Reshaping a minibinder against subunit 5 of the Arp2/3 complex

Our starting design is a helical minibinder of 92 residues that lays its first and third helices against actin-related protein 2/3 complex subunit 5, from Hydroidolina.

The target: MSKSSHSTNFRAVDIDELDEERYQDDANDVPTQIGPDENEIQNLLNVKKTAEALKLLLEQPPFNAGAPEKARVFQLMVRVLSQTKSTEIDSIVQQLSQTQVDTLLKYIYKGFNEPTDSLCGVLLNWHEKVFAATGLGGIMRVMTSRTSV

The starting binder: SEKLKKLLEVIYDFVETLKKRVEKLANKYDGNPEVKKVLKAFVNQFSIFSDAFSSGDIEKALEALEKFFKIFVKLLKAIDKYAKKLKKKKNN

The two are predicted to dock like this:
Amino acid sequence: MSKSSHSTNFRAVDIDELDEERYQDDANDVPTQIGPDENEIQNLLNVKKTAEALKLLLEQPPFNAGAPEKARVFQLMVRVLSQTKSTEIDSIVQQLSQTQVDTLLKYIYKGFNEPTDSLCGVLLNWHEKVFAATGLGGIMRVMTSRTSV
Amino acid sequence: SEKLKKLLEVIYDFVETLKKRVEKLANKYDGNPEVKKVLKAFVNQFSIFSDAFSSGDIEKALEALEKFFKIFVKLLKAIDKYAKKLKKKKNN
């Protein structure tokens, strides 16, 4: 049986849960953490380095993680997006690669799929700048992507 | 082909899910005339997309999809604006 660990098991394939279960043989196993630690993100935010915090989250997307880790990273992303000054959003989006923009757009639509009135305004500000950069093409890539956050 | 057909179904499911979730939120705010008007346009534009998609007219479906996302933004802006007004009234 081929193990996909050396195929960079970080591709979004449907069998990632099987690999995780094989490494968790007892009740003391800690869930796999893929994304950055909360303290790393909060330290960057405390010193007003929101662009760096965003990029760190975008470089470690939890595509192969279980739902608890995806939820943890999503909450960190929401914190970073919420604390970014609205006047900085366009500049930050212009710094991002297409892969990073696509990942950011996945988080934005994850938020829209569980929408609240308090999150809506924040996500709209980011969506406006991302959509200006990618048009419908970015949304199409998110809709058809095999990876999810 | 079967690959293209599956891809189109993924797109449709994404848009339909988004439409349902945003409609549920918007219904909480349809007491505001602007939200109500834009919500009606949003639901109608999804129907235009759905009809074009079902007919197999890819060009019309993509045109309708682009308009859908533009109206989607307008709807969320209307909801956000009204929600902020309601919070200010509570703080008085």

The contact residues we will discuss are numbered above 100 on the target and below 100 on the binder. Binder Phe14, Leu18, Phe69, Phe72 and Leu76 cover a hydrophobic patch around the target's Tyr109 and Phe112. On one side, Leu7 and Ile11 meet the helix carrying Thr144; on the other, Leu25 and Tyr29 reach the loop at Pro115 and Asp117. Every structure and binding outcome here comes from computation, not experiment.

We begin in helix 1 with leucine 7 to tyrosine and leucine 18 to methionine. Leu7 rests on the target's Thr144, and Leu18 on Tyr109 and Phe112. The predicted result is a loss in binding relative to the start. Tyr7 adds Met140, but Met18 lets go of Phe112, which may matter more. We keep the starting design.

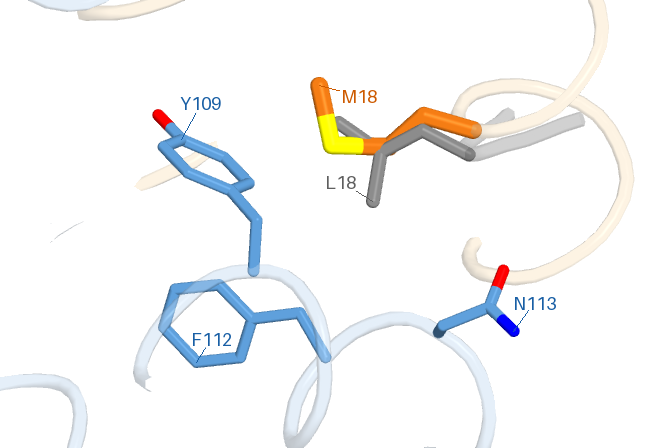
Leucine 18 to methionine near Tyr109, Phe112 and Asn113, with the old side chain gray, the new one orange and the target's residues blue. In every panel, a dashed line is a polar contact in that particular model; the text counts only contacts that most of the models share.

Now take valine 10 to isoleucine and, in helix 3, lysine 77 to arginine. Val10 grazes Met143 and Thr144, while Lys77 lies against Leu124. Should we adopt these, the target is expected to be held far more tightly. Ile10 remains peripheral, but Arg77 keeps Leu124 and adds a hydrogen bond to Asn125 and a salt bridge to Glu128. Its broad guanidinium group can serve both partners, a likely explanation, though neither mutation is tested alone. This becomes the best design so far.

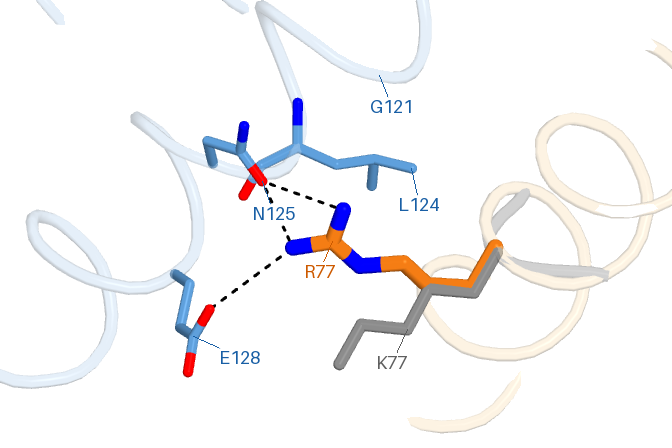
Lysine 77 to arginine near Leu124, Asn125 and Glu128, with the old binder laid onto the new pose.

Next come isoleucine 11 to threonine and leucine 25 to phenylalanine. Ile11 contacts Met143 and Thr144; Leu25 contacts Pro115. What the pair does, basically, is leave predicted binding as it was. Phe25 spreads onto Thr116 and Asp117, but Thr11 loses Thr144, and Arg21 and Tyr29 give up some loop packing. The gains may simply cancel the losses, and neither mutation is kept.

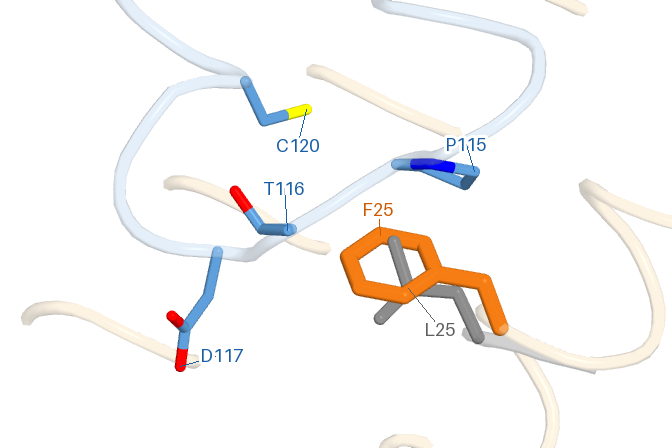
Leucine 25 to phenylalanine beside Pro115, Thr116, Asp117 and Cys120.

Consider serine 47 to aspartate and alanine 83 to isoleucine. Ser47, in helix 2, has no lasting target contact, and Ala83, in helix 3, sits against Asp117. With these in place, the modelled binder appears to underperform the best design so far. Asp47 stays clear of the target and Ile83 still meets Asp117, so the contacts offer no explanation. We drop both.

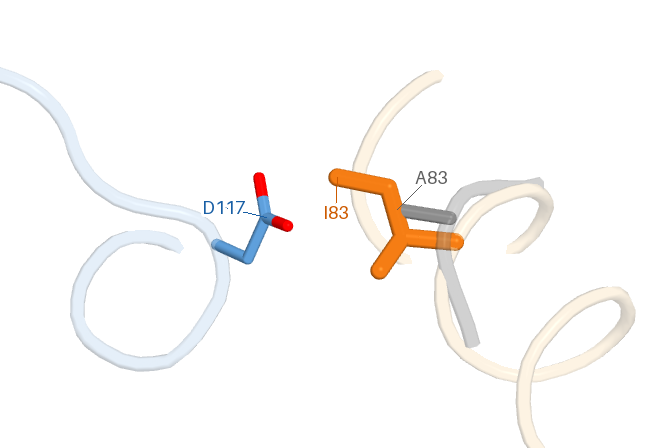
Alanine 83 to isoleucine beside Asp117.

Staying in helix 3, we try phenylalanine 72 to methionine and aspartate 80 to glutamine. Phe72 lies on Tyr109 and Phe112, while Asp80 only brushes Asp117 and Gly121. The computed result is parity in binding, so our design stays unchanged. Met72 keeps both aromatic partners and Gln80 settles against Gly121, suggesting that a flexible hydrophobic side chain can stand in for the ring.

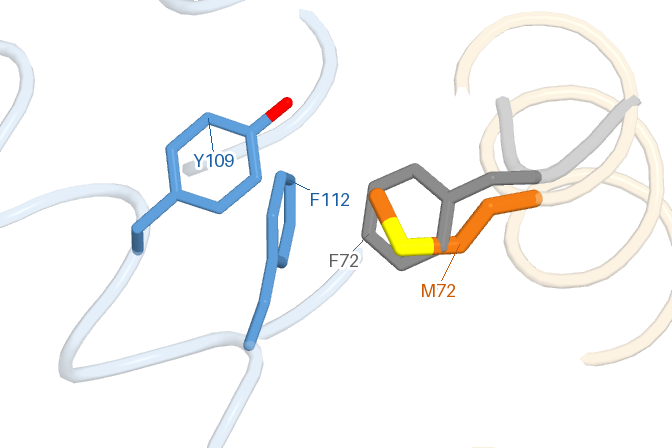
Phenylalanine 72 to methionine against Tyr109 and Phe112.

Another mutant pairs that same aspartate 80 to glutamine with leucine 25 to methionine, replacing the leucine on Pro115. Should we adopt it, the target is predicted to be held far more weakly, so we pass. Gln80 again meets Gly121, and Met25 touches Pro115, Thr116 and Cys120. Since Gln80 was tolerated a moment ago, suspicion falls on the methionine, although its wider contacts do not tell us why.

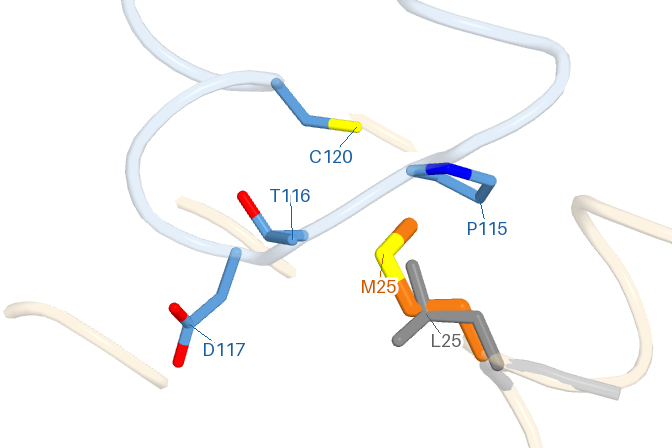
Leucine 25 to methionine beside Pro115, Thr116, Asp117 and Cys120.

What about leucine 25 to valine with arginine 77 to lysine? These alter the Pro115 contact and the network with Leu124, Asn125 and Glu128. Their effect is to reduce predicted binding sharply. The binder shifts, Val25 scarcely reaches the target, and Lys77 holds Glu128 but loses Leu124 and Asn125. That fits a preference for arginine, though the shorter valine may share the blame. Both are discarded.

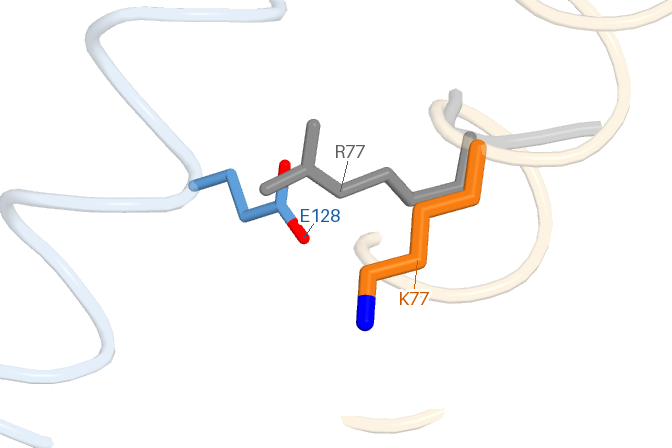
Arginine 77 to lysine beside Glu128, with the old binder laid onto the new pose.

Back in helix 1, we have isoleucine 10 to phenylalanine and arginine 21 to lysine. Ile10 skims Met143; Arg21 hydrogen-bonds to the Asn113 backbone and leans on Asn113 and Pro115. This mutant appears, in the model, to match the best design so far, which we retain. Phe10 stays marginal, and Lys21 reproduces the arginine's contacts. Either long donor seems adequate here.

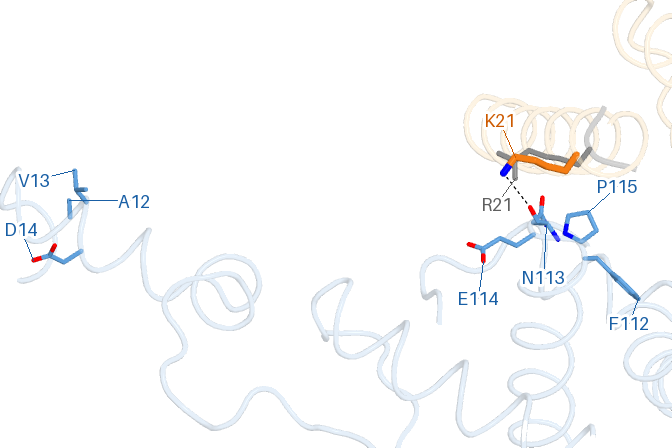
Arginine 21 to lysine near Phe112, Asn113 and Pro115.

Now for glutamate 66 to arginine and phenylalanine 72 to tyrosine, both in helix 3. Glu66 hardly touches Leu136, whereas Phe72 sits on Tyr109 and Phe112. The predicted result is a large loss in binding, and we reject the pair. No reliable placement emerges, so there are no contacts to read. Burying a hydroxyl in a hydrophobic patch could be costly, but this mutant cannot separate the two changes.

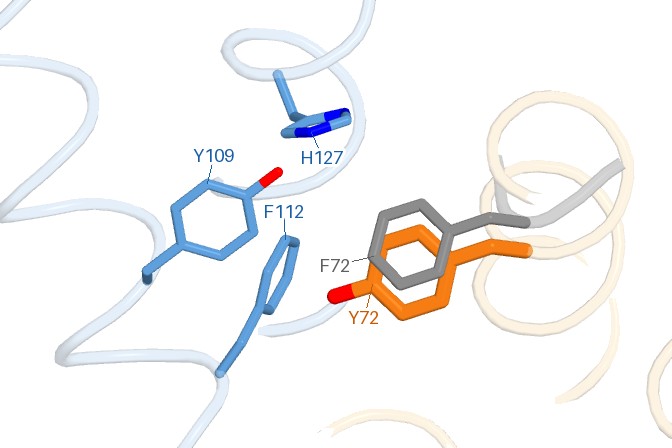
Phenylalanine 72 to tyrosine near Tyr109, Phe112 and His127.

The next mutant combines aspartate 13 to glutamate, phenylalanine 14 to serine, valine 73 to alanine and leucine 76 to glutamine. Asp13 has no steady partner, Phe14 covers Tyr109, Val142 and Met143, Val73 touches Leu124, and Leu76 touches Phe112 and Leu124. Should we adopt them, the expected grip is far weaker, so we do not. The binder moves: Ser14 keeps only Met143, Ala73 leaves Leu124, and Gln76 trades Phe112 for Asn125 and Glu128. Removing so much hydrophobic surface at once probably unseats it.

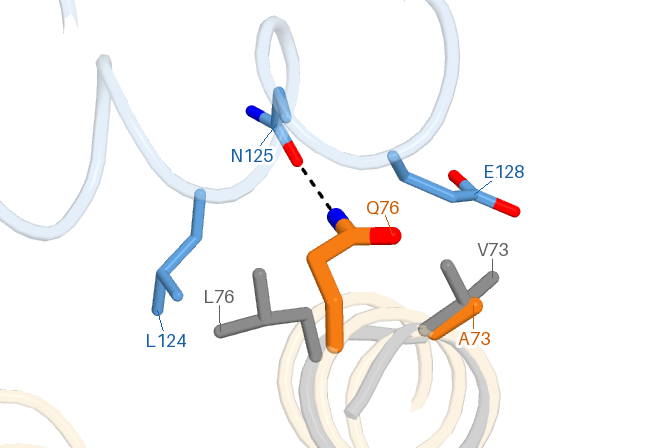
Leucine 76 to glutamine and valine 73 to alanine near Leu124, Asn125 and Glu128, with the old binder laid onto the new pose.

Then we try isoleucine 11 to leucine, tyrosine 29 to asparagine, glutamate 66 to tyrosine and phenylalanine 72 to tyrosine. The old residues provide, respectively, packing on Met143 and Thr144, a hydrogen bond to Asp117, a glancing touch on Leu136, and cover for Tyr109 and Phe112. Together the mutations cut predicted binding severely, and none is kept. Again the model cannot place the binder with confidence. Tyr72 is common to both such cases, which makes it a suspect without proving anything.

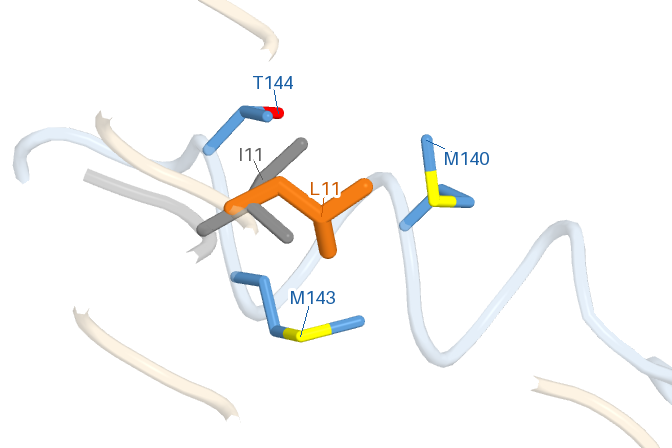
Isoleucine 11 to leucine near Met140, Met143 and Thr144.

Within helix 1, take leucine 7 to aspartate, isoleucine 11 to threonine, phenylalanine 14 to lysine and leucine 25 to phenylalanine. The first three face the stretch from Val142 to Thr144, with Phe14 also on Tyr109, while Leu25 meets Pro115. With these in place, the binder is predicted to outbind the best design so far, and it takes over that role. Asp7 keeps Thr144, Thr11 meets Met140 and Met143, Lys14 hydrogen-bonds to the Met143 backbone, and Phe25 spans Pro115, Thr116, Asp117 and Cys120. Thr11 and Phe25 only tied earlier, so Asp7 or Lys14 seems to tip the balance, at least in their company. A lysine can offer both packing and a donor for an exposed carbonyl.

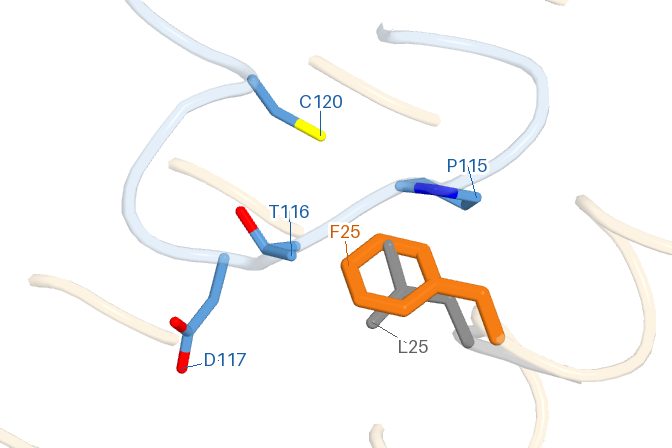
Leucine 25 to phenylalanine against Pro115, Thr116, Asp117 and Cys120.

On this new background come leucine 18 to isoleucine and arginine 21 to asparagine. Leu18 touches Tyr109, Phe112 and Asn113, and Arg21 bonds to the Asn113 backbone. The computed result is a large loss in binding, so both go. Asn21 still hydrogen-bonds to Asn113, but Ile18 abandons all three partners for Met143. As with methionine at 18, losing Phe112 is a plausible cause.

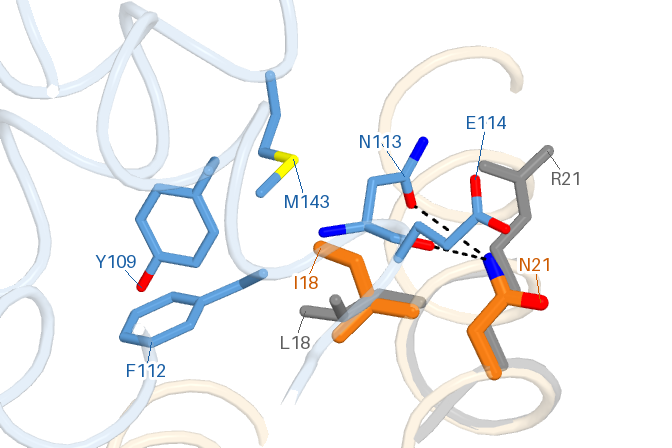
Leucine 18 to isoleucine and arginine 21 to asparagine near Tyr109, Phe112, Asn113 and Met143.

Consider now leucine 8 to histidine, lysine 14 to histidine, phenylalanine 25 to methionine and valine 73 to isoleucine. Leu8 brushes Met140, Lys14 bonds to Met143, Phe25 covers the loop, and Val73 meets Leu124. Should we adopt these, the target is expected to be held far more weakly, so we leave them. His8 drifts clear, His14 preserves the backbone bond and Ile73 adds His127, but Met25 retains only Pro115. Methionine at 25 is again under suspicion, though not isolated.

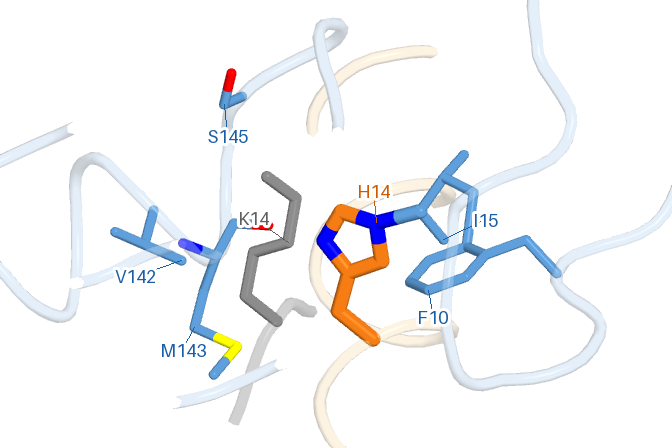
Lysine 14 to histidine near Val142, Met143 and Ser145.

We turn to glutamate 66 to arginine and lysine 87 to arginine, at helix 3 positions that just skim Leu136 and Ser118. What they do is leave predicted binding about where it was, and we keep neither. Both arginines stay on the fringe, by Leu136 and Asp117. This tolerance of Arg66 points further toward Tyr72 as the earlier problem.

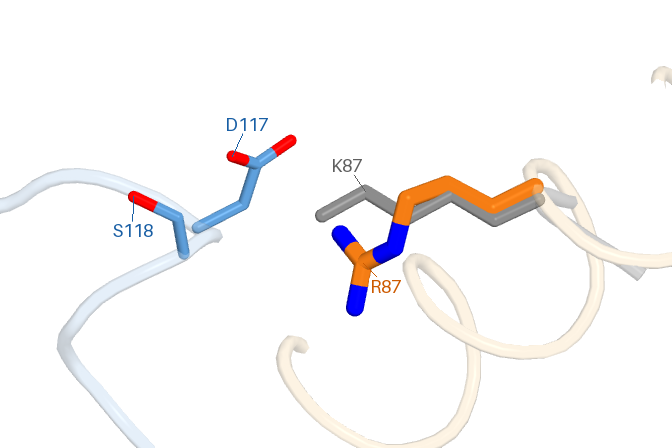
Lysine 87 to arginine near Asp117 and Ser118.

The best design overall therefore carries Asp7, Ile10, Thr11, Lys14, Phe25 and Arg77. It has a confidently modelled interface and is predicted to bind far better than the start.

Its sequence: SEKLKKDLEITYDKVETLKKRVEKFANKYDGNPEVKKVLKAFVNQFSIFSDAFSSGDIEKALEALEKFFKIFVKLLRAIDKYAKKLKKKKNN

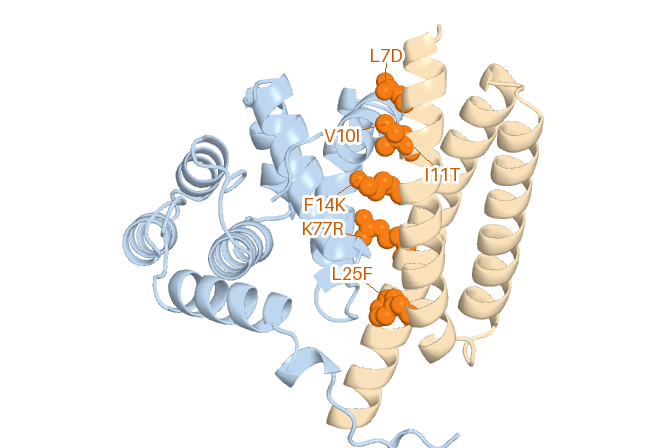
The whole final complex, with the target pale blue, the binder pale orange and the side chains that differ from the start as orange spheres.

So what does this target want? The predictions favor a hydrophobic center, with binder Leu18, Phe69, Phe72 and Leu76 over Tyr109 and Phe112, flanked by Leu62 on Met140, Leu65 on Leu136 and Val73 on Leu124. Around it they favor arginine at 77 for Asn125 and Glu128, long donors at 14 and 21 for the Met143 and Asn113 backbones, and Phe25 and Tyr29 along the Asp117 loop. Positions 7 and 11 can be polar, and methionine seems tolerable at 72. With the caution that every mutation came in company, the predictions argue against tyrosine at 72, methionine or valine at 25, and changes that pull 18 or 76 away from Phe112.